User: An arginine on one strand of my target, a DUF1573 domain-containing protein from Bacteroidota, meets aromatic and acidic side chains of an 86-residue minibinder.

The target sequence is: MKHFWLRSFTWPLLLFFAIHTDGALVRWTNGTEHDFGELRLGRTAVHRFVFENTTSEPIVLQTVRTECGCTVADWSEEPIRPQQKSEVVIEFHADQSGYFRKKIKVYFDRQRRAELLWISGTVQ

The starting binder is: PDVTFYYRNDDDGRYIFIRYRDRRGRIYRFDFDLYIDDDGIEVYYYGAPSRRPSRRLLRYALRLAYYFARYYRRLRRAGYYYYRFQ

How should I read substitutions in this binder?

Model: That arginine is the target's Arg65. Compare each design with the parent, meaning the best design so far. All structures and outcomes here come from computation, with nothing measured in an assay.

User: Is there any binding benefit from Tyr15 to Leu with Gln86 to Lys?

Model: None; the pair is a large predicted liability, with no reliable pose. Tyr15, on the binder's second strand, packs against target Arg65 and hydrogen-bonds to target Lys105. Leucine has neither the flat ring nor the hydroxyl. Gln86 has no lasting contact, making position 15 the likelier cause.

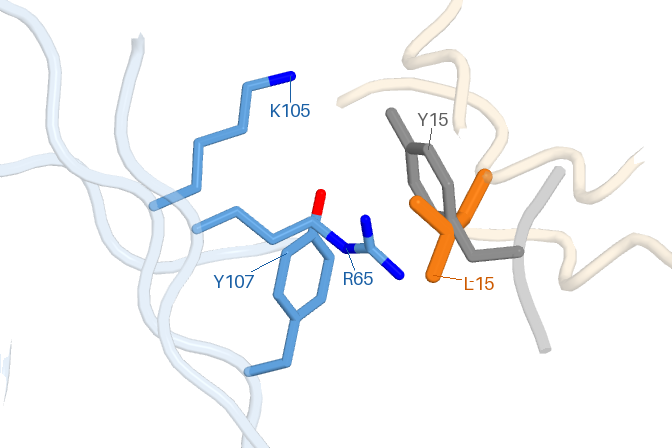
Tyr15 to Leu is shown with the old side chain gray, the new one orange, and target Arg65, Lys105 and Tyr107 blue. Each close-up shows one of several predicted models, with close polar atoms joined by dashes; the description keeps to bonds found in a majority of the models.

User: Do Tyr72 to Phe and Gly79 to Asp compromise recognition?

Model: No, predicted recognition improves. Helix position 72 stays off the interface, while Asp79, in a loop, now rests against target Arg112. The binder shifts, and its Asp11 gains a salt bridge to target Arg113. An acid plausibly suits this basic loop, though neither substitution is tested alone. This becomes the parent.

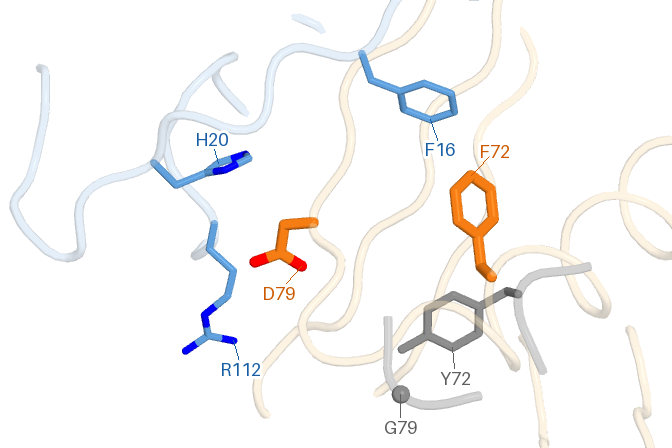
Gly79 to Asp and Tyr72 to Phe are shown with target Phe16, His20 and Arg112.

User: What follows from Arg8 to Tyr with Asp31 to Glu?

Model: Decline, predicted to be large, with no dependable docking. From the first strand, Arg8 lies against target Tyr107 and hydrogen-bonds to target Gln62 and the backbone of Phe108 and Gln111. Tyrosine probably cannot reproduce that network. Asp31, on the third strand, only grazes target Arg65.

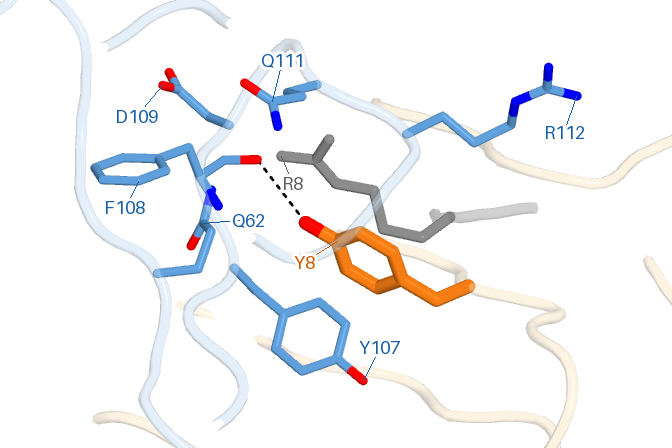
Arg8 to Tyr is shown with target Gln62, Tyr107, Phe108 and Gln111.

User: Would Phe5 to Leu, Arg19 to Leu and Tyr80 to Arg be preferred over the parent?

Model: No, the parent is predicted to bind far better, and the variant's placement is uncertain. Leucine cannot keep the salt bridge from Arg19, on the second strand, to target Glu77. Phe5 and Tyr80 have no stable target contacts here, but changing these strand residues could also matter.

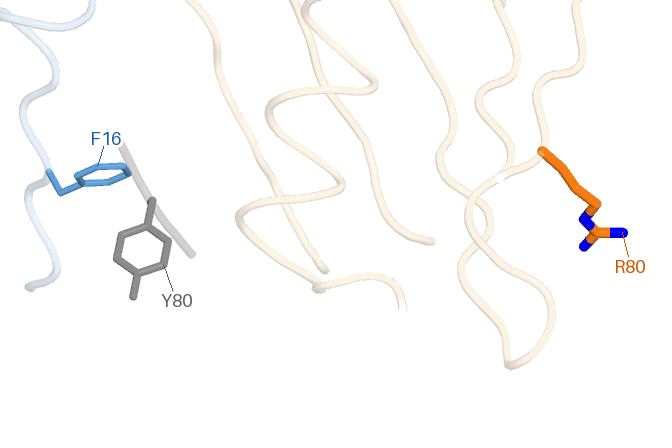
Tyr80 to Arg is shown with target Phe16.

User: With Tyr6 to His and Arg8 to Asn, does the binder hold on more tightly?

Model: Seemingly not; its predicted grip loosens. Tyr6, on the first strand, packs on target Gln62, which histidine only brushes. Asn8 still meets target Tyr107 and bonds to the Arg112 backbone, but loses arginine's hydrogen bonds, probably through shorter reach. As the pose moves, binder Arg21 gains a salt bridge to target Glu78, while binder Asn9 and Asp11 lose their links to the basic loop.

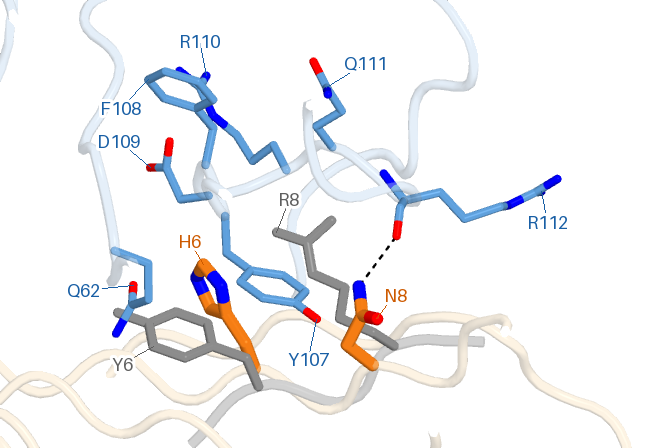
Arg8 to Asn and Tyr6 to His are shown with target Gln62, Tyr107, Phe108 and Arg112.

User: How does Asp11 to Gly with Tyr46 to Asn compare?

Model: It probably outperforms the parent in predicted binding, and replaces it. The contacts do not explain why. Gly11 gives up salt bridges to target Arg112 and Arg113. Tyr46 packs on target Arg65 and Glu67 and bonds to the nearby backbone, whereas Asn46 makes only glancing contact. The binder repositions, bringing its Asp31 against Arg65. Both substitutions lie in loops, so altered loop shape may contribute.

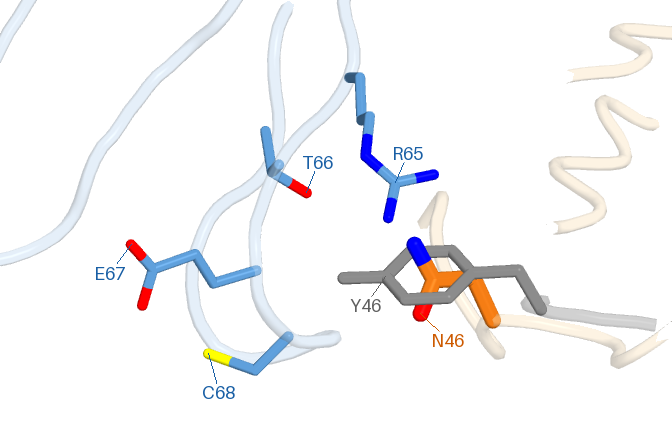
Tyr46 to Asn is shown with target Arg65, Thr66 and Glu67.

User: Is anything gained from Arg8 to Val with Arg29 to Leu?

Model: No, the predicted cost is large, and no convincing complex forms. Valine cannot supply Arg8's side-chain hydrogen bonds. Arg29, on the third strand, packs on target Trp75 and pairs with target Glu77; leucine could offer packing but no charge. Either loss could be responsible.

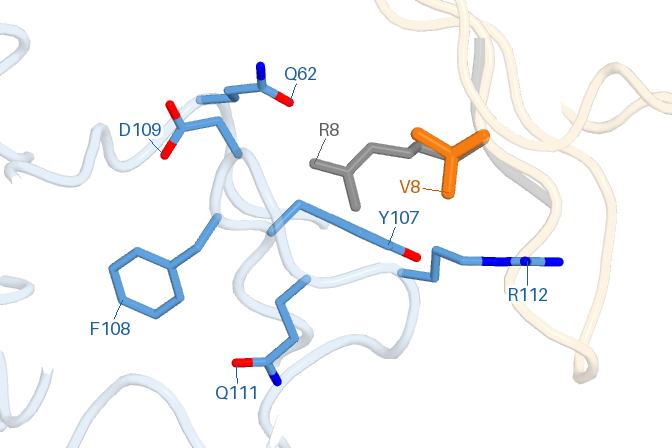
Arg8 to Val is shown with target Gln62, Tyr107, Phe108 and Gln111.

User: Does recognition suffer with Tyr15 to Ala and Asp31 to Glu?

Model: Yes, it is severely compromised in the prediction, leaving the pose unresolved. Alanine removes the ring beside target Arg65 and the hydroxyl bonded to target Lys105. Asp31 now forms a salt bridge with Arg65, and glutamate keeps the charge but may overreach.

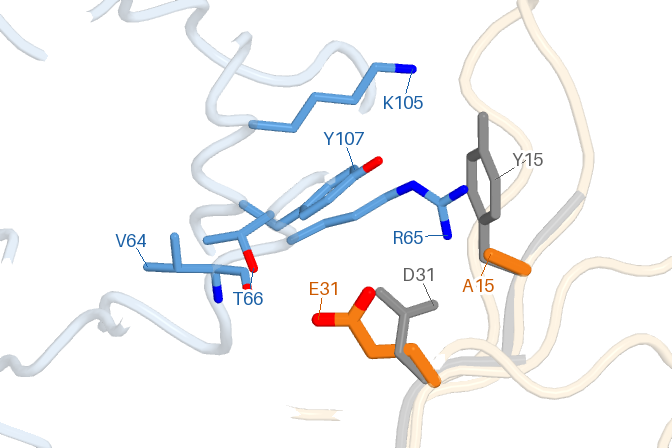
Tyr15 to Ala and Asp31 to Glu are shown with target Arg65, Lys105 and Tyr107.

User: Give me a verdict on Tyr6 to Trp with Tyr15 to Leu.

Model: Decline, and a steep predicted one, without a trustworthy pose. Tryptophan might crowd target Gln62, where Tyr6 rests. Leu15 again removes the ring and hydroxyl serving target Arg65 and Lys105, and its recurrence strengthens the suspicion against it.

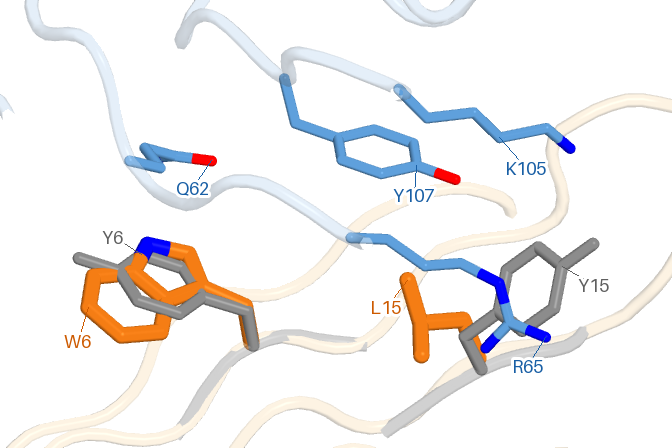
Tyr15 to Leu and Tyr6 to Trp are shown with target Gln62, Arg65 and Lys105.

User: Would you choose Phe17 to His with Ser50 to Asn over the parent?

Model: No, the parent's predicted binding is much better. Phe17, on the second strand, packs across target Thr63, Arg65 and Tyr107. In a shifted pose, histidine hydrogen-bonds to Thr63 but loses the other two, suggesting that this patch favors a broad nonpolar ring. Loop position 50 goes from no lasting contact to skimming target Val72.

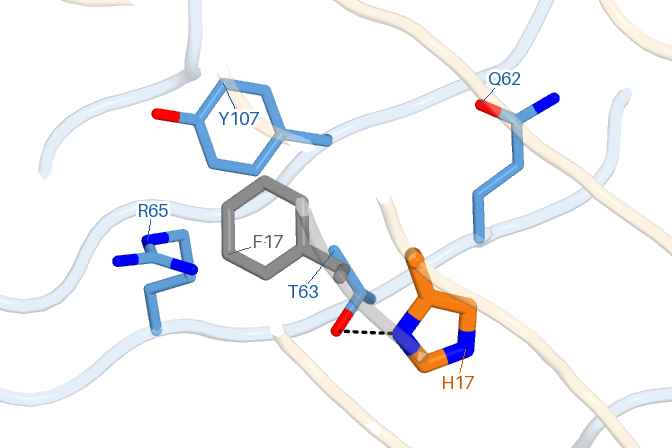
Phe17 to His is shown with target Thr63, Arg65 and Tyr107.

User: Is the hold tighter with Phe17 to Ile and Arg29 to Tyr?

Model: Apparently not; the modelled grip is far looser, with no settled pose. Isoleucine is nonpolar but lacks Phe17's flat face for target Arg65 and Tyr107. Tyr29 might still lie against target Trp75 but cannot form the salt bridge to Glu77. Their effects cannot be separated.

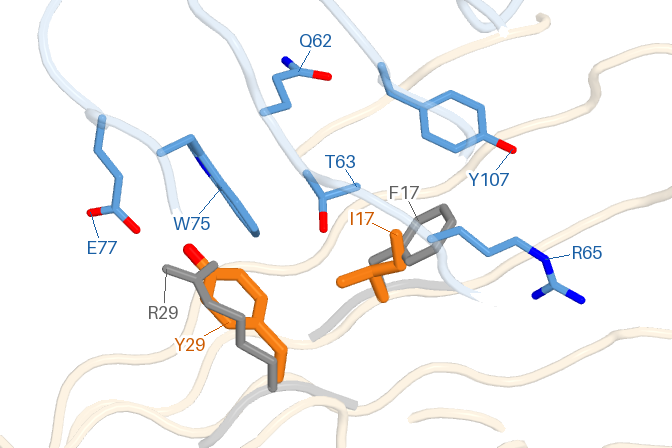
Phe17 to Ile and Arg29 to Tyr are shown with target Thr63, Arg65, Trp75, Glu77 and Tyr107.

User: Evaluate Asn46 to His, Pro49 to Tyr and Ser50 to Tyr.

Model: Together they probably beat the parent in predicted binding, and all carry forward. His46 turns a light touch into packing and a hydrogen bond with target Arg65, and also bonds to the Thr66 backbone. Positions 49 and 50 previously make no steady contact. Now Tyr49 covers target Cys68 and Gly69 and bonds to the Glu67 backbone, while Tyr50 bonds to the target's Val64 backbone. These polar rings seem to suit exposed backbone, although binder Asp31 loses hold of Arg65.

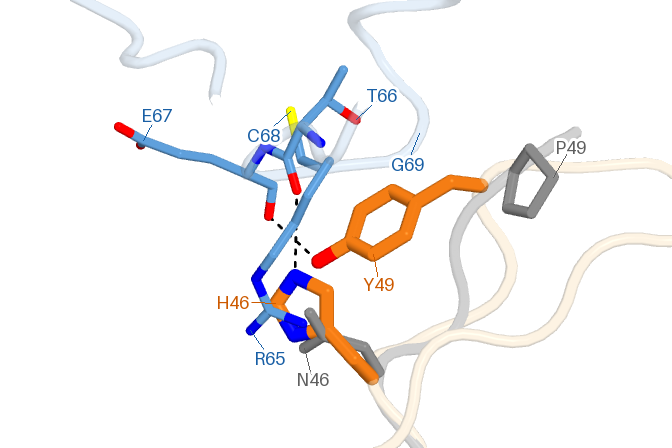
Pro49 to Tyr and Asn46 to His are shown with target Arg65, Thr66, Glu67, Cys68 and Gly69.

User: Any benefit from Tyr6 to His, Tyr15 to Gln and Arg29 to Tyr?

Model: None; they are a major predicted liability, and docking becomes unreliable. Histidine offers target Gln62 a smaller ring, glutamine can hydrogen-bond but offers target Arg65 no ring, and tyrosine removes a charge facing target Glu77. Any of these could contribute.

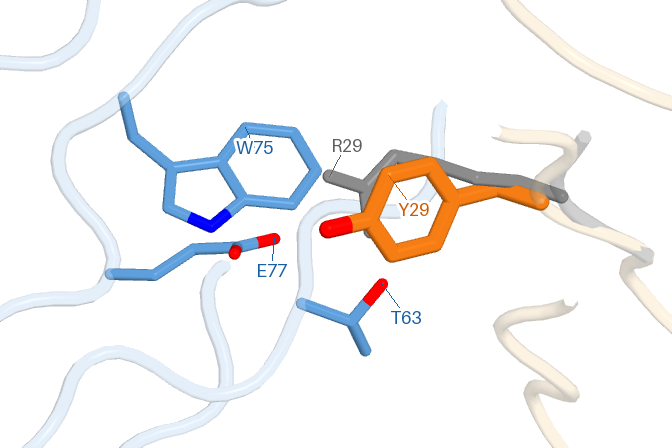
Arg29 to Tyr is shown with target Thr63, Trp75 and Glu77.

User: Do Asp10 to Phe and Tyr15 to Gly impair recognition?

Model: Yes, predicted recognition falls sharply, and no clear pose emerges. Asp10, in a loop, forms a salt bridge with target Lys105 and hydrogen-bonds to target Tyr107. Phenylalanine can do neither. Gly15 removes another partner of Lys105 and may also loosen the binder's strand.

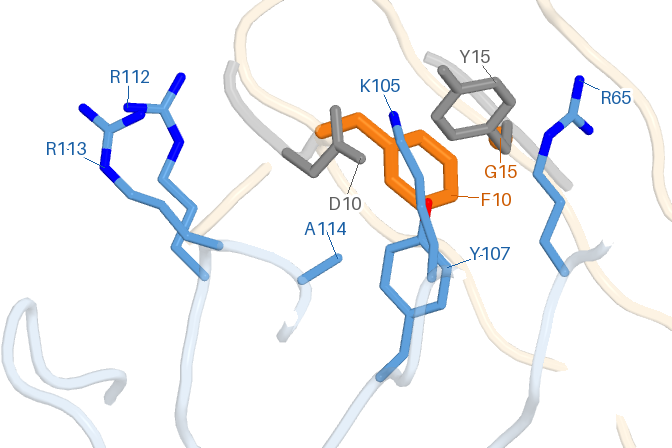
Asp10 to Phe and Tyr15 to Gly are shown with target Arg65, Lys105 and Tyr107.

User: Sum up Arg29 to Tyr, Tyr50 to Ile and Tyr80 to Lys.

Model: Decline, large in the prediction, with the binder's position in doubt. The salt bridge to target Glu77 is again impossible, and isoleucine has no hydroxyl for the target's Val64 backbone. Tyr80, on the fifth strand, now packs on target Ala18 and Arg110 and bonds to the latter's backbone. Lysine there might be repelled by the arginine.

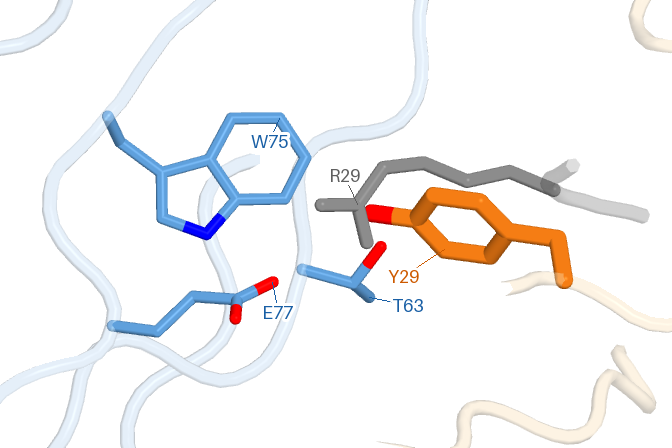
Arg29 to Tyr is shown with target Thr63, Trp75 and Glu77.

User: Would Arg19 to Glu, Tyr71 to Trp and Asp79 to Met be preferable?

Model: No, the parent is expected to bind far better; the variant finds no credible pose. Glu19 puts a negative charge where arginine pairs with target Glu77. Met79 cannot keep aspartate's salt bridge to target Arg112 and is a poor hydrogen-bond partner for target His20. Trp71 enlarges a helix residue resting on target Leu15. The charge changes are plausible causes.

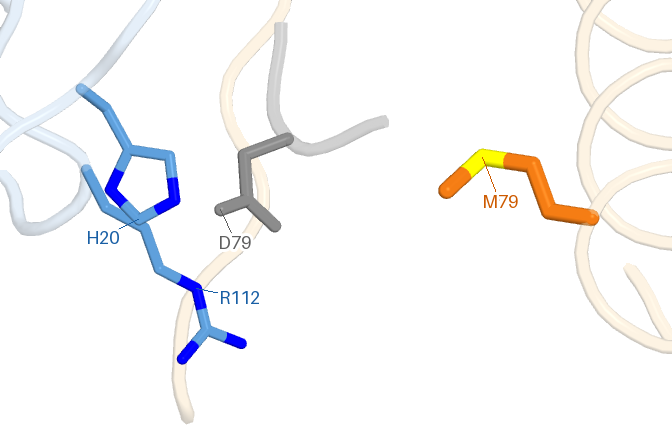
Asp79 to Met is shown with target His20 and Arg112.

User: Do Tyr67 to Arg and Tyr80 to Glu tighten the hold?

Model: Seemingly yes, in the prediction, so both are kept. Helix position 67 has no steady target contact before or after. Glu80 trades tyrosine's contacts with target Ala18 and Arg110 for hydrogen bonds to target His20 and Gln62, which suit a carboxylate, though it cannot take sole credit. The pose shifts: binder Ala48 reaches target Cys68, while binder Tyr49 leaves Cys68 and Gly69 and Tyr50 loses its backbone bond.

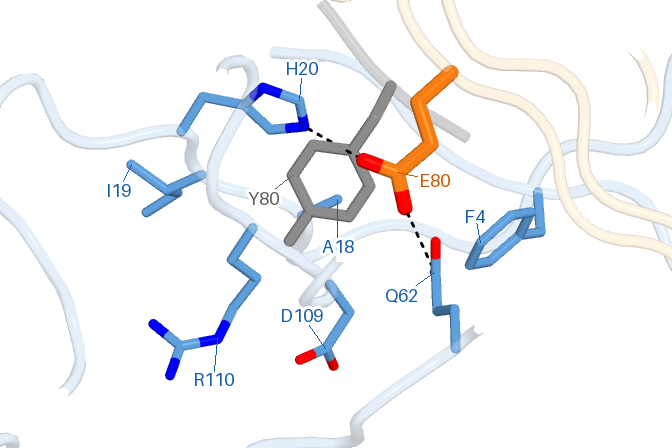
Tyr80 to Glu is shown with target Ala18, His20, Gln62 and Arg110.

User: Which design is best overall?

Model: That last one, which has a confidently modelled interface and is predicted to bind far better than the start. It carries Asp11 to Gly, Tyr46 to His, Pro49 to Tyr, Ser50 to Tyr, Tyr67 to Arg, Tyr72 to Phe, Gly79 to Asp and Tyr80 to Glu.

Its sequence is: PDVTFYYRNDGDGRYIFIRYRDRRGRIYRFDFDLYIDDDGIEVYYHGAYYRRPSRRLLRYALRLAYRFARYFRRLRRADEYYYRFQ

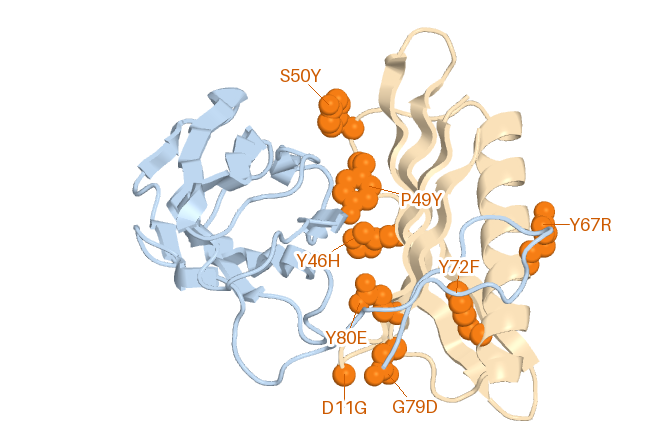
The final complex is shown with the target pale blue, the binder pale orange, and side chains that differ from the start as orange spheres.

User: What does this target want from a binder?

Model: The predictions favor keeping the binder's strand face intact. That means aromatic Tyr15 and Phe17 against target Arg65, Tyr6 against target Gln62, and a long hydrogen-bond donor, Arg8, reaching across target Tyr107 to the backbone beyond. They also favor matched charges: binder Asp10 and Asp12 at target Lys105, binder Asp33 at target Arg65, and binder Arg19 and Arg29 at target Glu77.

The edges look more adaptable. The favored design has polar rings in the binder's loop at 46 to 50, Asp79 beside target Arg112, and Glu80 beside target His20 and Gln62.

The predictions disfavor replacing Arg8, Tyr15 or Phe17, removing the positive charges facing target Glu77, and possibly placing a basic residue at binder position 80. Because every design combines substitutions, each of these preferences remains an inference.